# Tuning a minibinder against a CGNR zinc finger protein

The target is a zinc finger CGNR domain-containing protein from Actinomycetes, possibly a single domain of it. Its binding site spans helices and neighbouring loops, mixing hydrophobic side chains with arginines and acidic residues.

Target sequence: MLIPYDVRSNIQMLVDLLNTAPGISSADDRLASPENLSRFVRDHDFSGSVDATTLDVRVASVLRERFRVVLGEDVREVVAAVNLTFDEIRVQPRLVEHDHWGWHLHAAGDRSPLGERMASDIALVLTDLIRTGDLERLRACAGDDCSAALADFTRNHSKRFCDVRSCANRTHLAASRARRASGD

Starting minibinder, 90 residues: MEEKKKKVLEAFEKGKPFNFNGPFIPLIKPLPNGKFEMDKFSDLSPKEIEDLKKDIKEYLKNYELGEKLKENLEIALEVLEEAEKRGKKQ

Structure prediction before any mutation:
Amino acid sequence: MLIPYDVRSNIQMLVDLLNTAPGISSADDRLASPENLSRFVRDHDFSGSVDATTLDVRVASVLRERFRVVLGEDVREVVAAVNLTFDEIRVQPRLVEHDHWGWHLHAAGDRSPLGERMASDIALVLTDLIRTGDLERLRACAGDDCSAALADFTRNHSKRFCDVRSCANRTHLAASRARRASGD
Amino acid sequence: MEEKKKKVLEAFEKGKPFNFNGPFIPLIKPLPNGKFEMDKFSDLSPKEIEDLKKDIKEYLKNYELGEKLKENLEIALEVLEEAEKRGKKQ
């Protein structure tokens, strides 16, 4: 099943958010400052203001850790996290039409701060995934000693390794070395 | 609200664990595995506290917020101000 571009983009944004935690793509927390968060949001094409505050950073950091449950096996934990998020913020969904995507759901209001706009997009995209049975496309990387998240958009659900640490290449190289050692 | 504020203030001043049975975003640090701990007053510089208070005031003034977030921002602002007052008298 093909996932719509707007849904796919928000899934990728969530995965990238999870991977900002210390010890994944960097030893340091990659959302430690308003400048870090503003860059993250620009890289994911958020509309409206992208000037982050210290409070936005705290909200984004909470969202990152709350939604790590998507990598687990219990959909009820994800449902609880989504519903808690809806309780915290004011989601004002709108159907909007864009030339390239047709009609799609837009969660952000003009008067919502950046952190709430992020929270809205995450909660709505996870609602879509739960409803379509596609939550399993969010996975922990299968690489050794890797805790990165990945999103699997393949038709046959075959992606097993993250991009941020290049674990597919690292695993392939280790296997090649092992074959050479044993084939001597 | 008053009971929640007292618990938050004590946790913030003393650095003791606080069990969040819901969204208290403004004064928490996320931990691995989805757990959280409370910011500790002594770990925040005067500038960090002032910047956080400024941001909370801007949110309350300029945005339409959900009721739970608004309540928690108001609690956080009051806690920051009370902890500063108590800290300056010691």
């Amino acid at each position: 099943m093909l996932i719509p571009y707007d849904v796919r983009s928000n899934i990728q944004m969530l995965v990238d958010l999870l991977n900002t935690a210390p010890g994944i793509s960097s030893a340091d927390d990659r959302l430690a400052s308003p400048e870090n968060l503003s860059r993250f949001v620009r890289d994911h094409d958020f509309s409206g203001s992208v000037d982050a505050t210290t409070l936005d950073v705290r909200v984004a950091s909470v969202l990152r850790e709350r939604f790590r449950v998507v990598l687990g096996e219990d959909v009820r934990e994800v449902v609880a996290a989504v519903n808690l998020t809806f309780d915290e913020i004011r989601v004002q969904p709108r159907l909007v039409e864009h030339d390239h995507w047709g009609w799609h759901l837009h969660a952000a209001g003009d008067r919502s701060p950046l952190g709430e706009r992020m929270a809205s997009d995450i909660a709505l995209v996870l609602t879509d995934l739960i409803r379509t049975g596609d939550l399993e496309r969010l996975r922990a990387c299968a690489g050794d000693d890797c805790s990165a998240a990945l999103a699997d958009f393949t038709r046959n659900h075959s992606k097993r390794f993250c991009d941020v640490r290049s674990c597919a290449n690292r695993t392939h190289l280790a296997a090649s070395r092992a074959r050479r050692a044993s084939g001597d | 609200m008053e009971e929640k504020k007292k618990k938050v203030l004590e946790a913030f001043e003393k650095g003791k664990p606080f069990n969040f049975n819901g969204p208290f975003i403004p004064l928490i640090k996320p931990l691995p595995n989805g757990k959280f701990e409370m910011d500790k007053f002594s770990d925040l510089s005067p500038k960090e506290i002032e910047d956080l208070k400024k941001d909370i005031k801007e949110y309350l003034k300029n945005y339409e917020l959900g009721e739970k977030l608004k309540e928690n921002l108001e609690i956080a602002l009051e806690v920051l101000e009370e902890a500063e007052k108590r800290g300056k008298k010691q």

All structures and binding outcomes here come from computation, and none has been measured. Each trial mutates the working design, meaning the best so far, and is judged against it.

## Trial 1: Leu65→Met

Binder loop residue Leu65, which rests against target Pro113, becomes methionine. Predicted binding is weaker, so leucine stays. Met65 loses the proline contact and only grazes target Arg90 and Glu116, suggesting that branched leucine fits here better than a flexible chain.

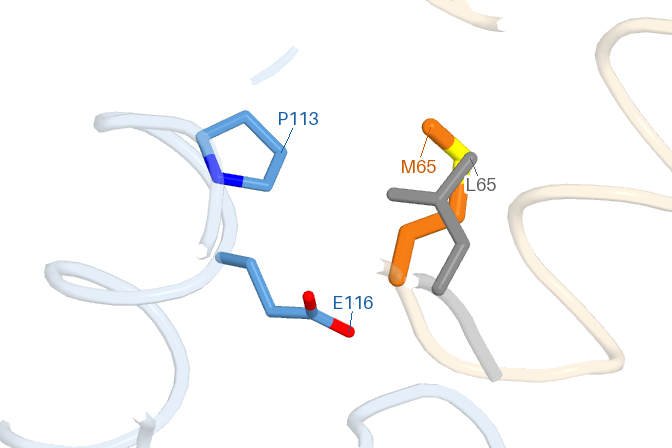
Binder Leu65→Met, with the old side chain in gray, the new one in orange, and target Pro113 and Glu116 in blue. Here and below, any dashes link polar atoms that lie close in one sampled model; the text goes by what most predictions agree on, which may be fewer bonds.

## Trial 2: Gly22→Leu and Gly66→Glu

Two binder loop glycines gain side chains. Gly22 lightly touches target Leu84, while Gly66 skims Glu88, Ile89, Arg90 and Glu116. The modelled interaction gets much weaker, and both glycines stay. The variant cannot be placed reliably. Crowding, altered loop shape or repulsion between glutamates could each be responsible.

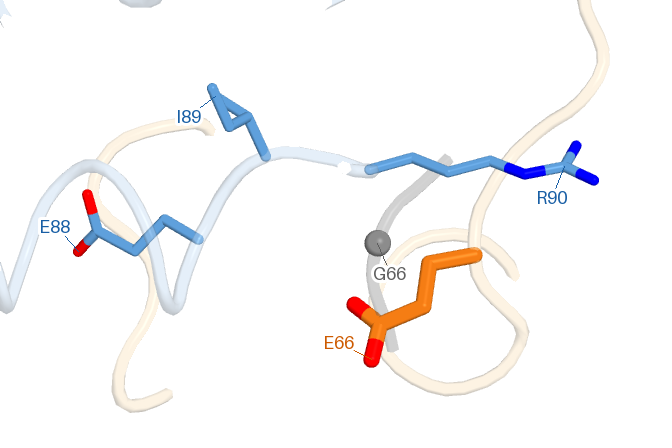
Binder Gly66→Glu beside target Glu88, Ile89 and Arg90.

## Trial 3: Ile25→Ala

Alanine replaces Ile25, a binder loop residue lying against target Val59. Predicted binding is far weaker, and the mutation is dropped. No dependable arrangement of the complex emerges, but the lost hydrophobic bulk probably covers Val59 or supports the loop.

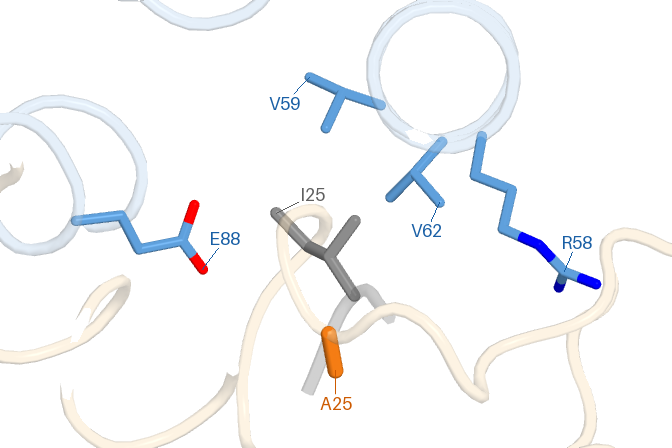
Binder Ile25→Ala with target Arg58, Val59, Val62 and Glu88.

## Trial 4: Pro23→Leu

In the same loop, binder Pro23 sits against target Leu84 and Glu88. With leucine there, the modelled interaction gets weaker, so proline is retained. Leu23 merely brushes target Arg66 and Glu88: the larger hydrophobic side chain apparently fails to reproduce the ring's fit.

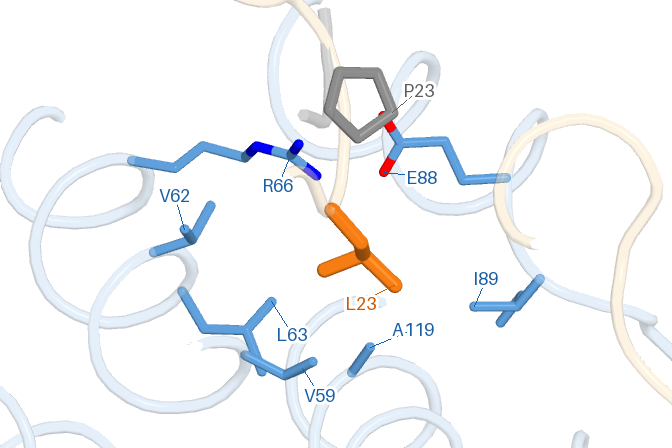
Binder Pro23→Leu near target Val62, Arg66 and Glu88, with the old binder overlaid on the new pose.

## Trial 5: Pro30→Ser and Leu44→Gln

Both mutations introduce polar side chains. Pro30, in the binder's first strand, contacts target Ser61 and Glu65, and loop residue Leu44 just reaches target Arg58. Predicted binding is much weaker, and neither is kept. With the variant's placement uncertain, contacts cannot explain why; lost packing or a less stable fold is plausible.

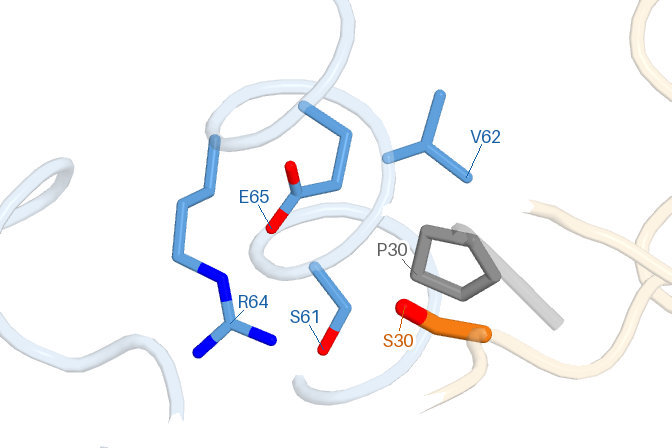
Binder Pro30→Ser with target Ser61, Val62, Arg64 and Glu65, the variant overlaid on the earlier pose.

## Trial 6: Leu44→Val and Tyr63→Leu

Two binder loop residues shrink: Leu44, at the edge of target Arg58, and Tyr63, which lies across target Arg111, Ser112 and Pro113. The modelled interaction weakens, leaving the working design unchanged. Val44 has no lasting contact, and Leu63 only grazes target Arg90. A new salt bridge from binder Glu48 to target Arg58 seems insufficient to offset the lost packing.

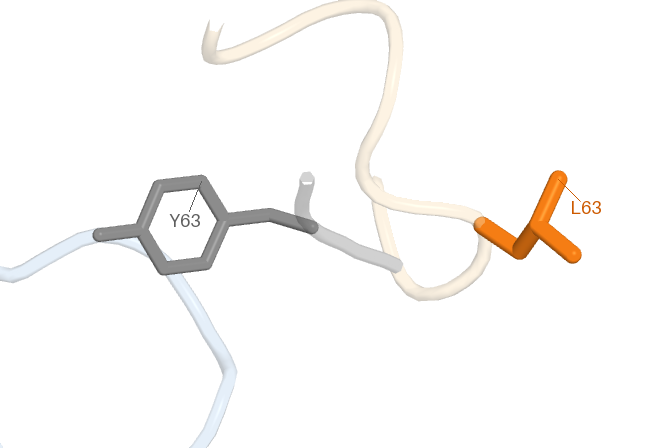
Binder Tyr63→Leu, with the old binder overlaid on the new pose.

## Trial 7: Tyr59→Ile and Glu64→Pro

Tyr59, in the binder's second helix, meets target Leu55 and Pro113 and hydrogen-bonds to Asp56. Binder loop residue Glu64 lies along target Arg111 and forms a salt bridge with it. Substituting isoleucine and proline weakens predicted binding, and the pair is discarded. The resulting pose is unreliable, but neither new side chain can supply those polar bonds, which may explain the loss.

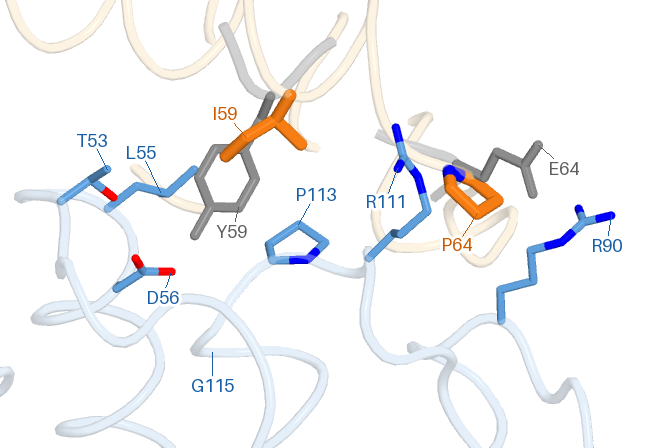
Binder Tyr59→Ile and Glu64→Pro with target Leu55, Asp56, Arg111 and Pro113.

## Trial 8: Asp55→Trp

Tryptophan replaces Asp55, which reaches from the binder's second helix to touch target Thr53 and hydrogen-bond to the backbone of Thr54. The modelled interaction gets weaker, so aspartate remains. No trustworthy pose results. The bulky ring cannot accept a hydrogen bond as a carboxylate does, a likely handicap here.

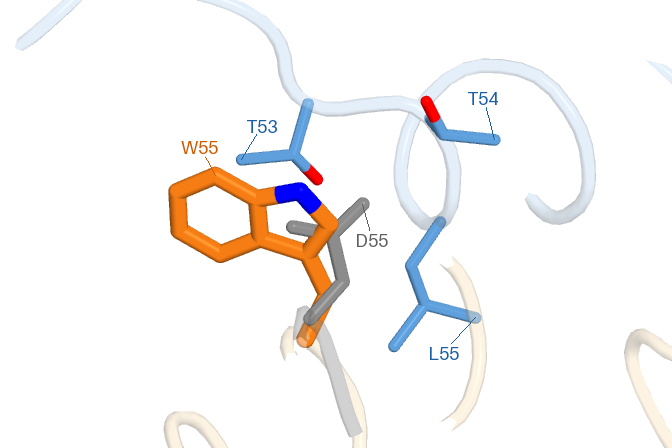
Binder Asp55→Trp beside target Thr53, Thr54 and Leu55.

## Trial 9: Tyr59→Leu and Tyr63→Gln

Both binder tyrosines touching target Pro113 change. Tyr59 also engages target Leu55 and Asp56, and Tyr63 covers Arg111 and Ser112. Predicted binding is weaker, and the tyrosines stay. Leu59 still meets Leu55 and Pro113 but loses the bond to Asp56, Gln63 scarcely reaches Arg111, and binder Leu73 parts from target Leu55. The hydroxyl bond, the aromatic surface or both may matter.

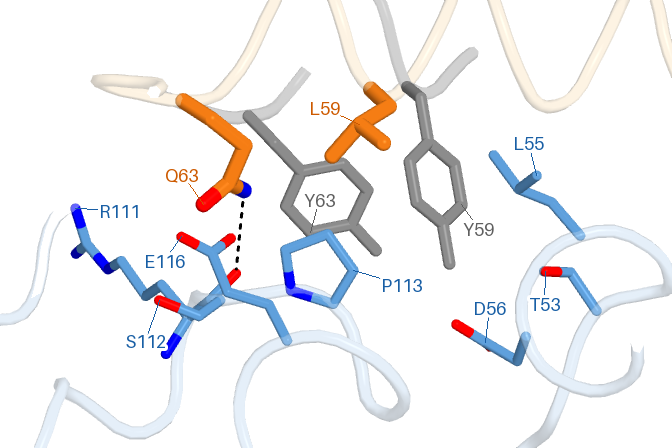
Binder Tyr59→Leu and Tyr63→Gln with target Leu55, Asp56, Arg111, Ser112 and Pro113.

## Trial 10: Leu69→Phe

Leu69, in the binder's third helix, leans on target Glu116 and is changed to phenylalanine. The modelled interaction gets stronger, and Phe69 joins the working design. The ring keeps the Glu116 contact and also reaches target Val59, probably burying more hydrophobic surface. Elsewhere, binder Tyr59 gains contact with target Thr53, while binder Asp55 loses its hold on Thr53 and Thr54.

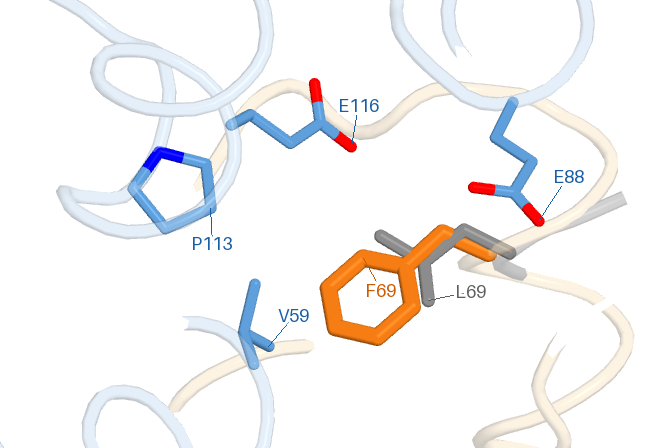
Binder Leu69→Phe among target Val59, Glu88, Pro113 and Glu116.

## Trial 11: Phe36→Leu and Asp39→Glu

Phe36, in the binder's second strand, rests on target Val62, and loop residue Asp39 forms a salt bridge with target Arg58. With leucine and glutamate in their places, predicted binding is stronger, and both are carried forward. Leu36 fits against target Ser61, Val62 and Glu65, while Glu39 keeps the bridge and adds packing along Arg58. Either closer fit could account for the gain.

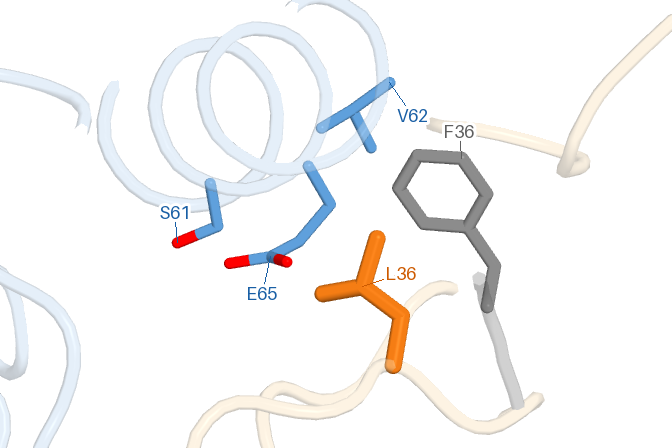
Binder Phe36→Leu with target Ser61, Val62 and Glu65, the old binder overlaid on the new pose.

## Trial 12: Lys29→Glu and Phe69→Arg

Binder Lys29, a first-strand residue brushing target Arg58, reverses its charge, and Phe69, lying on target Val59, becomes arginine. The modelled interaction gets far weaker, and both mutations are rejected. Glu29 finds no stable partner. Arg69 trades the Val59 contact for a salt bridge with target Glu116, and binder Leu36 and Glu64 lose packing on target Ser61 and Arg90, respectively. A charge pair may be a poor substitute for hydrophobic burial, though Glu29 could share the blame.

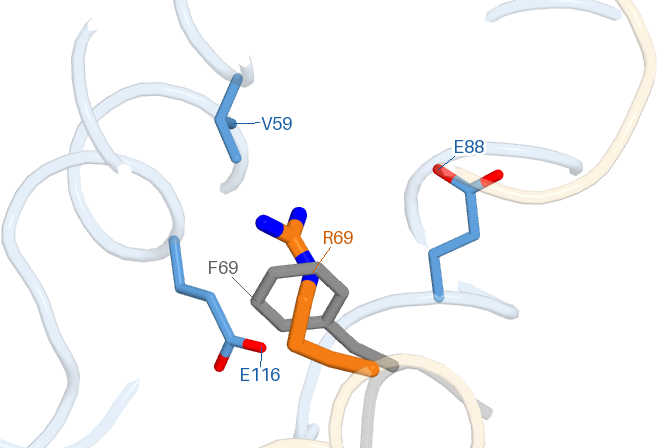
Binder Phe69→Arg with target Val59, Glu88 and Glu116.

## Trial 13: Glu39→Val and Glu64→Val

Two binder loop glutamates become valine. Glu39 pairs with target Arg58, while Glu64 now bridges to target Arg90 and Arg111 and shares a backbone hydrogen bond with the latter. Predicted binding weakens, so both glutamates remain. Val39 hardly touches Arg58. Val64 still lies against Arg90 and Arg111 and bonds to them through its backbone, pointing to the lost salt bridges as a likely cost.

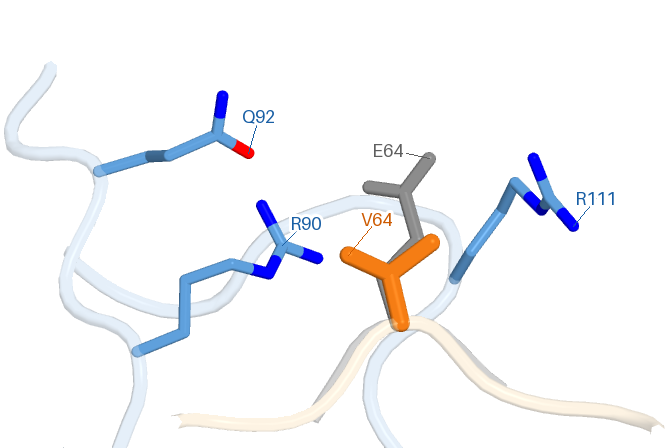
Binder Glu64→Val beside target Arg90, Gln92 and Arg111.

## Trial 14: Pro23→Gln and Asp55→Glu

In the working design, binder Pro23 now only skims target Val62, and binder Asp55 lightly touches target Thr54 and Leu55. Changing them to glutamine and glutamate strengthens the modelled interaction, and both are adopted.

Glu55 nestles against target Thr53, Thr54 and Leu55, hydrogen-bonding to Thr53 and to the backbone of the others. Its extra length plausibly brings the carboxylate to the free amide groups at the start of the target helix. Gln23 makes only glancing contacts, yet it may contribute by reshaping its loop, since binder Gly22 gains a backbone hydrogen bond to target Arg66. Binder Lys68 and Phe69 also pick up target Asp87 and Glu88, while binder Ile28 and Glu64 lose packing on target Val62 and Arg90.

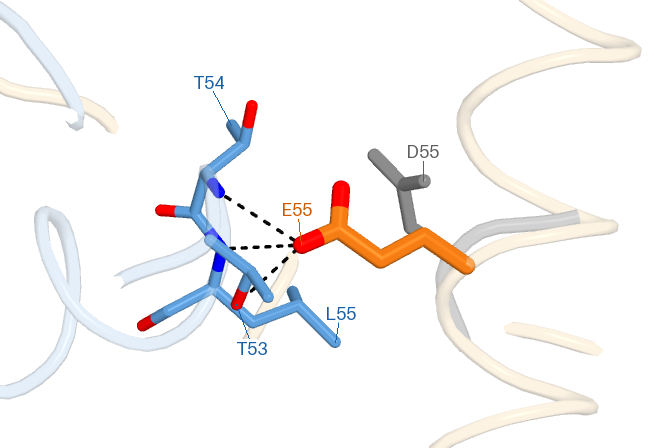
Binder Asp55→Glu beside target Thr53, Thr54 and Leu55.

## Trial 15: Pro26→Glu

Glutamate replaces binder loop residue Pro26, whose backbone hydrogen-bonds to target Arg58. Predicted binding is much weaker, and proline stays. Glu26 loses that bond and only brushes target Val62. Binder Phe24 shifts from Arg58 to target Leu63 and Glu88, and binder Pro30 and Leu36 leave target Ser61. Proline's rigidity probably holds this loop in register.

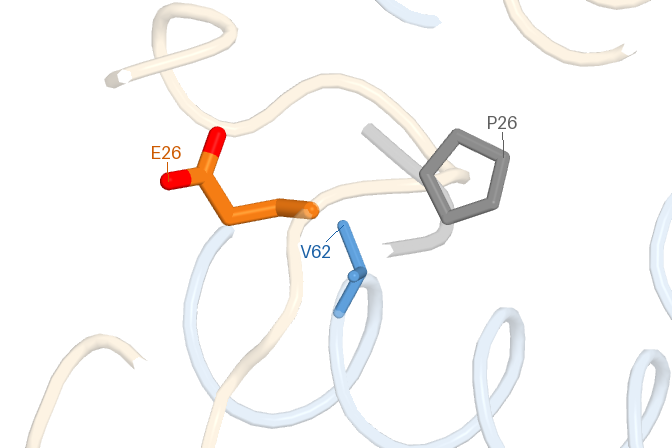
Binder Pro26→Glu near target Val62, with the old binder overlaid on the new pose.

## Trial 16: Glu64→Arg and Leu65→Arg

Arginines replace binder loop residues Glu64, paired with target Arg90 and Arg111, and Leu65, seated on target Pro113. The modelled interaction becomes much weaker, and neither is kept. Arg64 puts positive charge beside Arg90, and Arg65 makes no persistent contact. Binder Tyr63 leaves target Ser112 and Pro113, and binder Gly66 loses its backbone bond to target Glu116. Repulsion and lost packing likely unsettle the loop together.

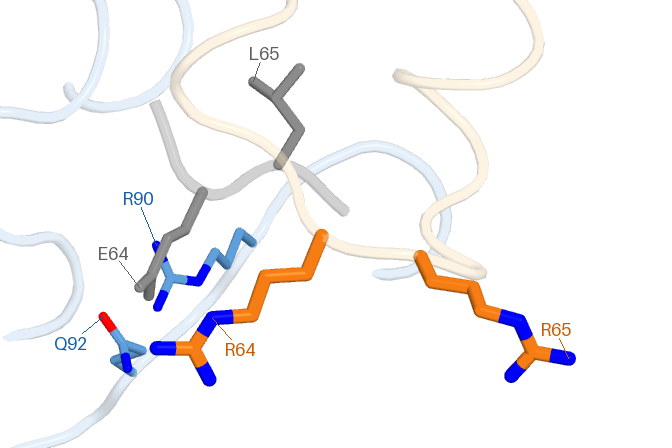
Binder Glu64→Arg and Leu65→Arg with target Arg90 and Gln92, the old binder overlaid on the new pose.

## The final design

The best design carries Pro23→Gln, Phe36→Leu, Asp39→Glu, Asp55→Glu and Leu69→Phe. Its predicted binding is far stronger than the starting design's, and its interface is modelled with confidence.

Final sequence: MEEKKKKVLEAFEKGKPFNFNGQFIPLIKPLPNGKLEMEKFSDLSPKEIEDLKKEIKEYLKNYELGEKFKENLEIALEVLEEAEKRGKKQ

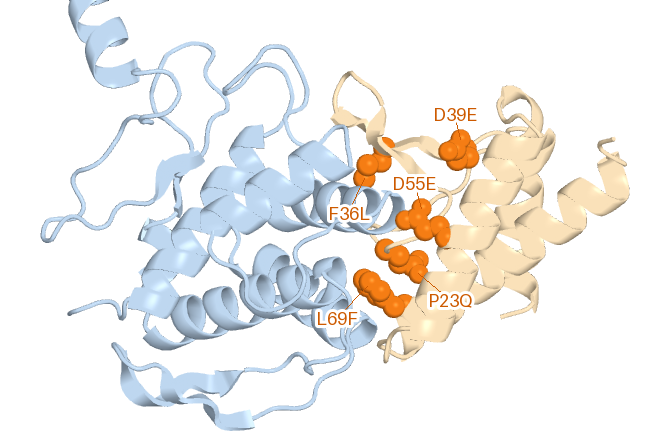
The final complex, with the target in pale blue, the binder in pale orange and the mutated side chains as orange spheres.

## What this target wants from a binder

The predictions favor glutamates at binder positions 39 and 64, facing target Arg58 and the Arg90 and Arg111 pair, and at 55, reaching the backbone of target Thr54 and Leu55. For packing, they favor an aromatic ring at 69 over target Val59, leucine at 36 against target Val62, and hydrophobic bulk at 25. Binder Tyr59, Tyr63 and Leu65 surround target Pro113, with Tyr59 also bonding to target Asp56.

They argue against disturbing binder Pro26, Pro30, Gly22 or Gly66, shrinking the interface tyrosines, placing tryptophan at 55, or putting arginine at 64, 65 or 69. Many of these preferences come from paired mutations, so the clearest are those tested alone: isoleucine over alanine at 25, proline over glutamate at 26, leucine over methionine at 65, and phenylalanine over leucine at 69.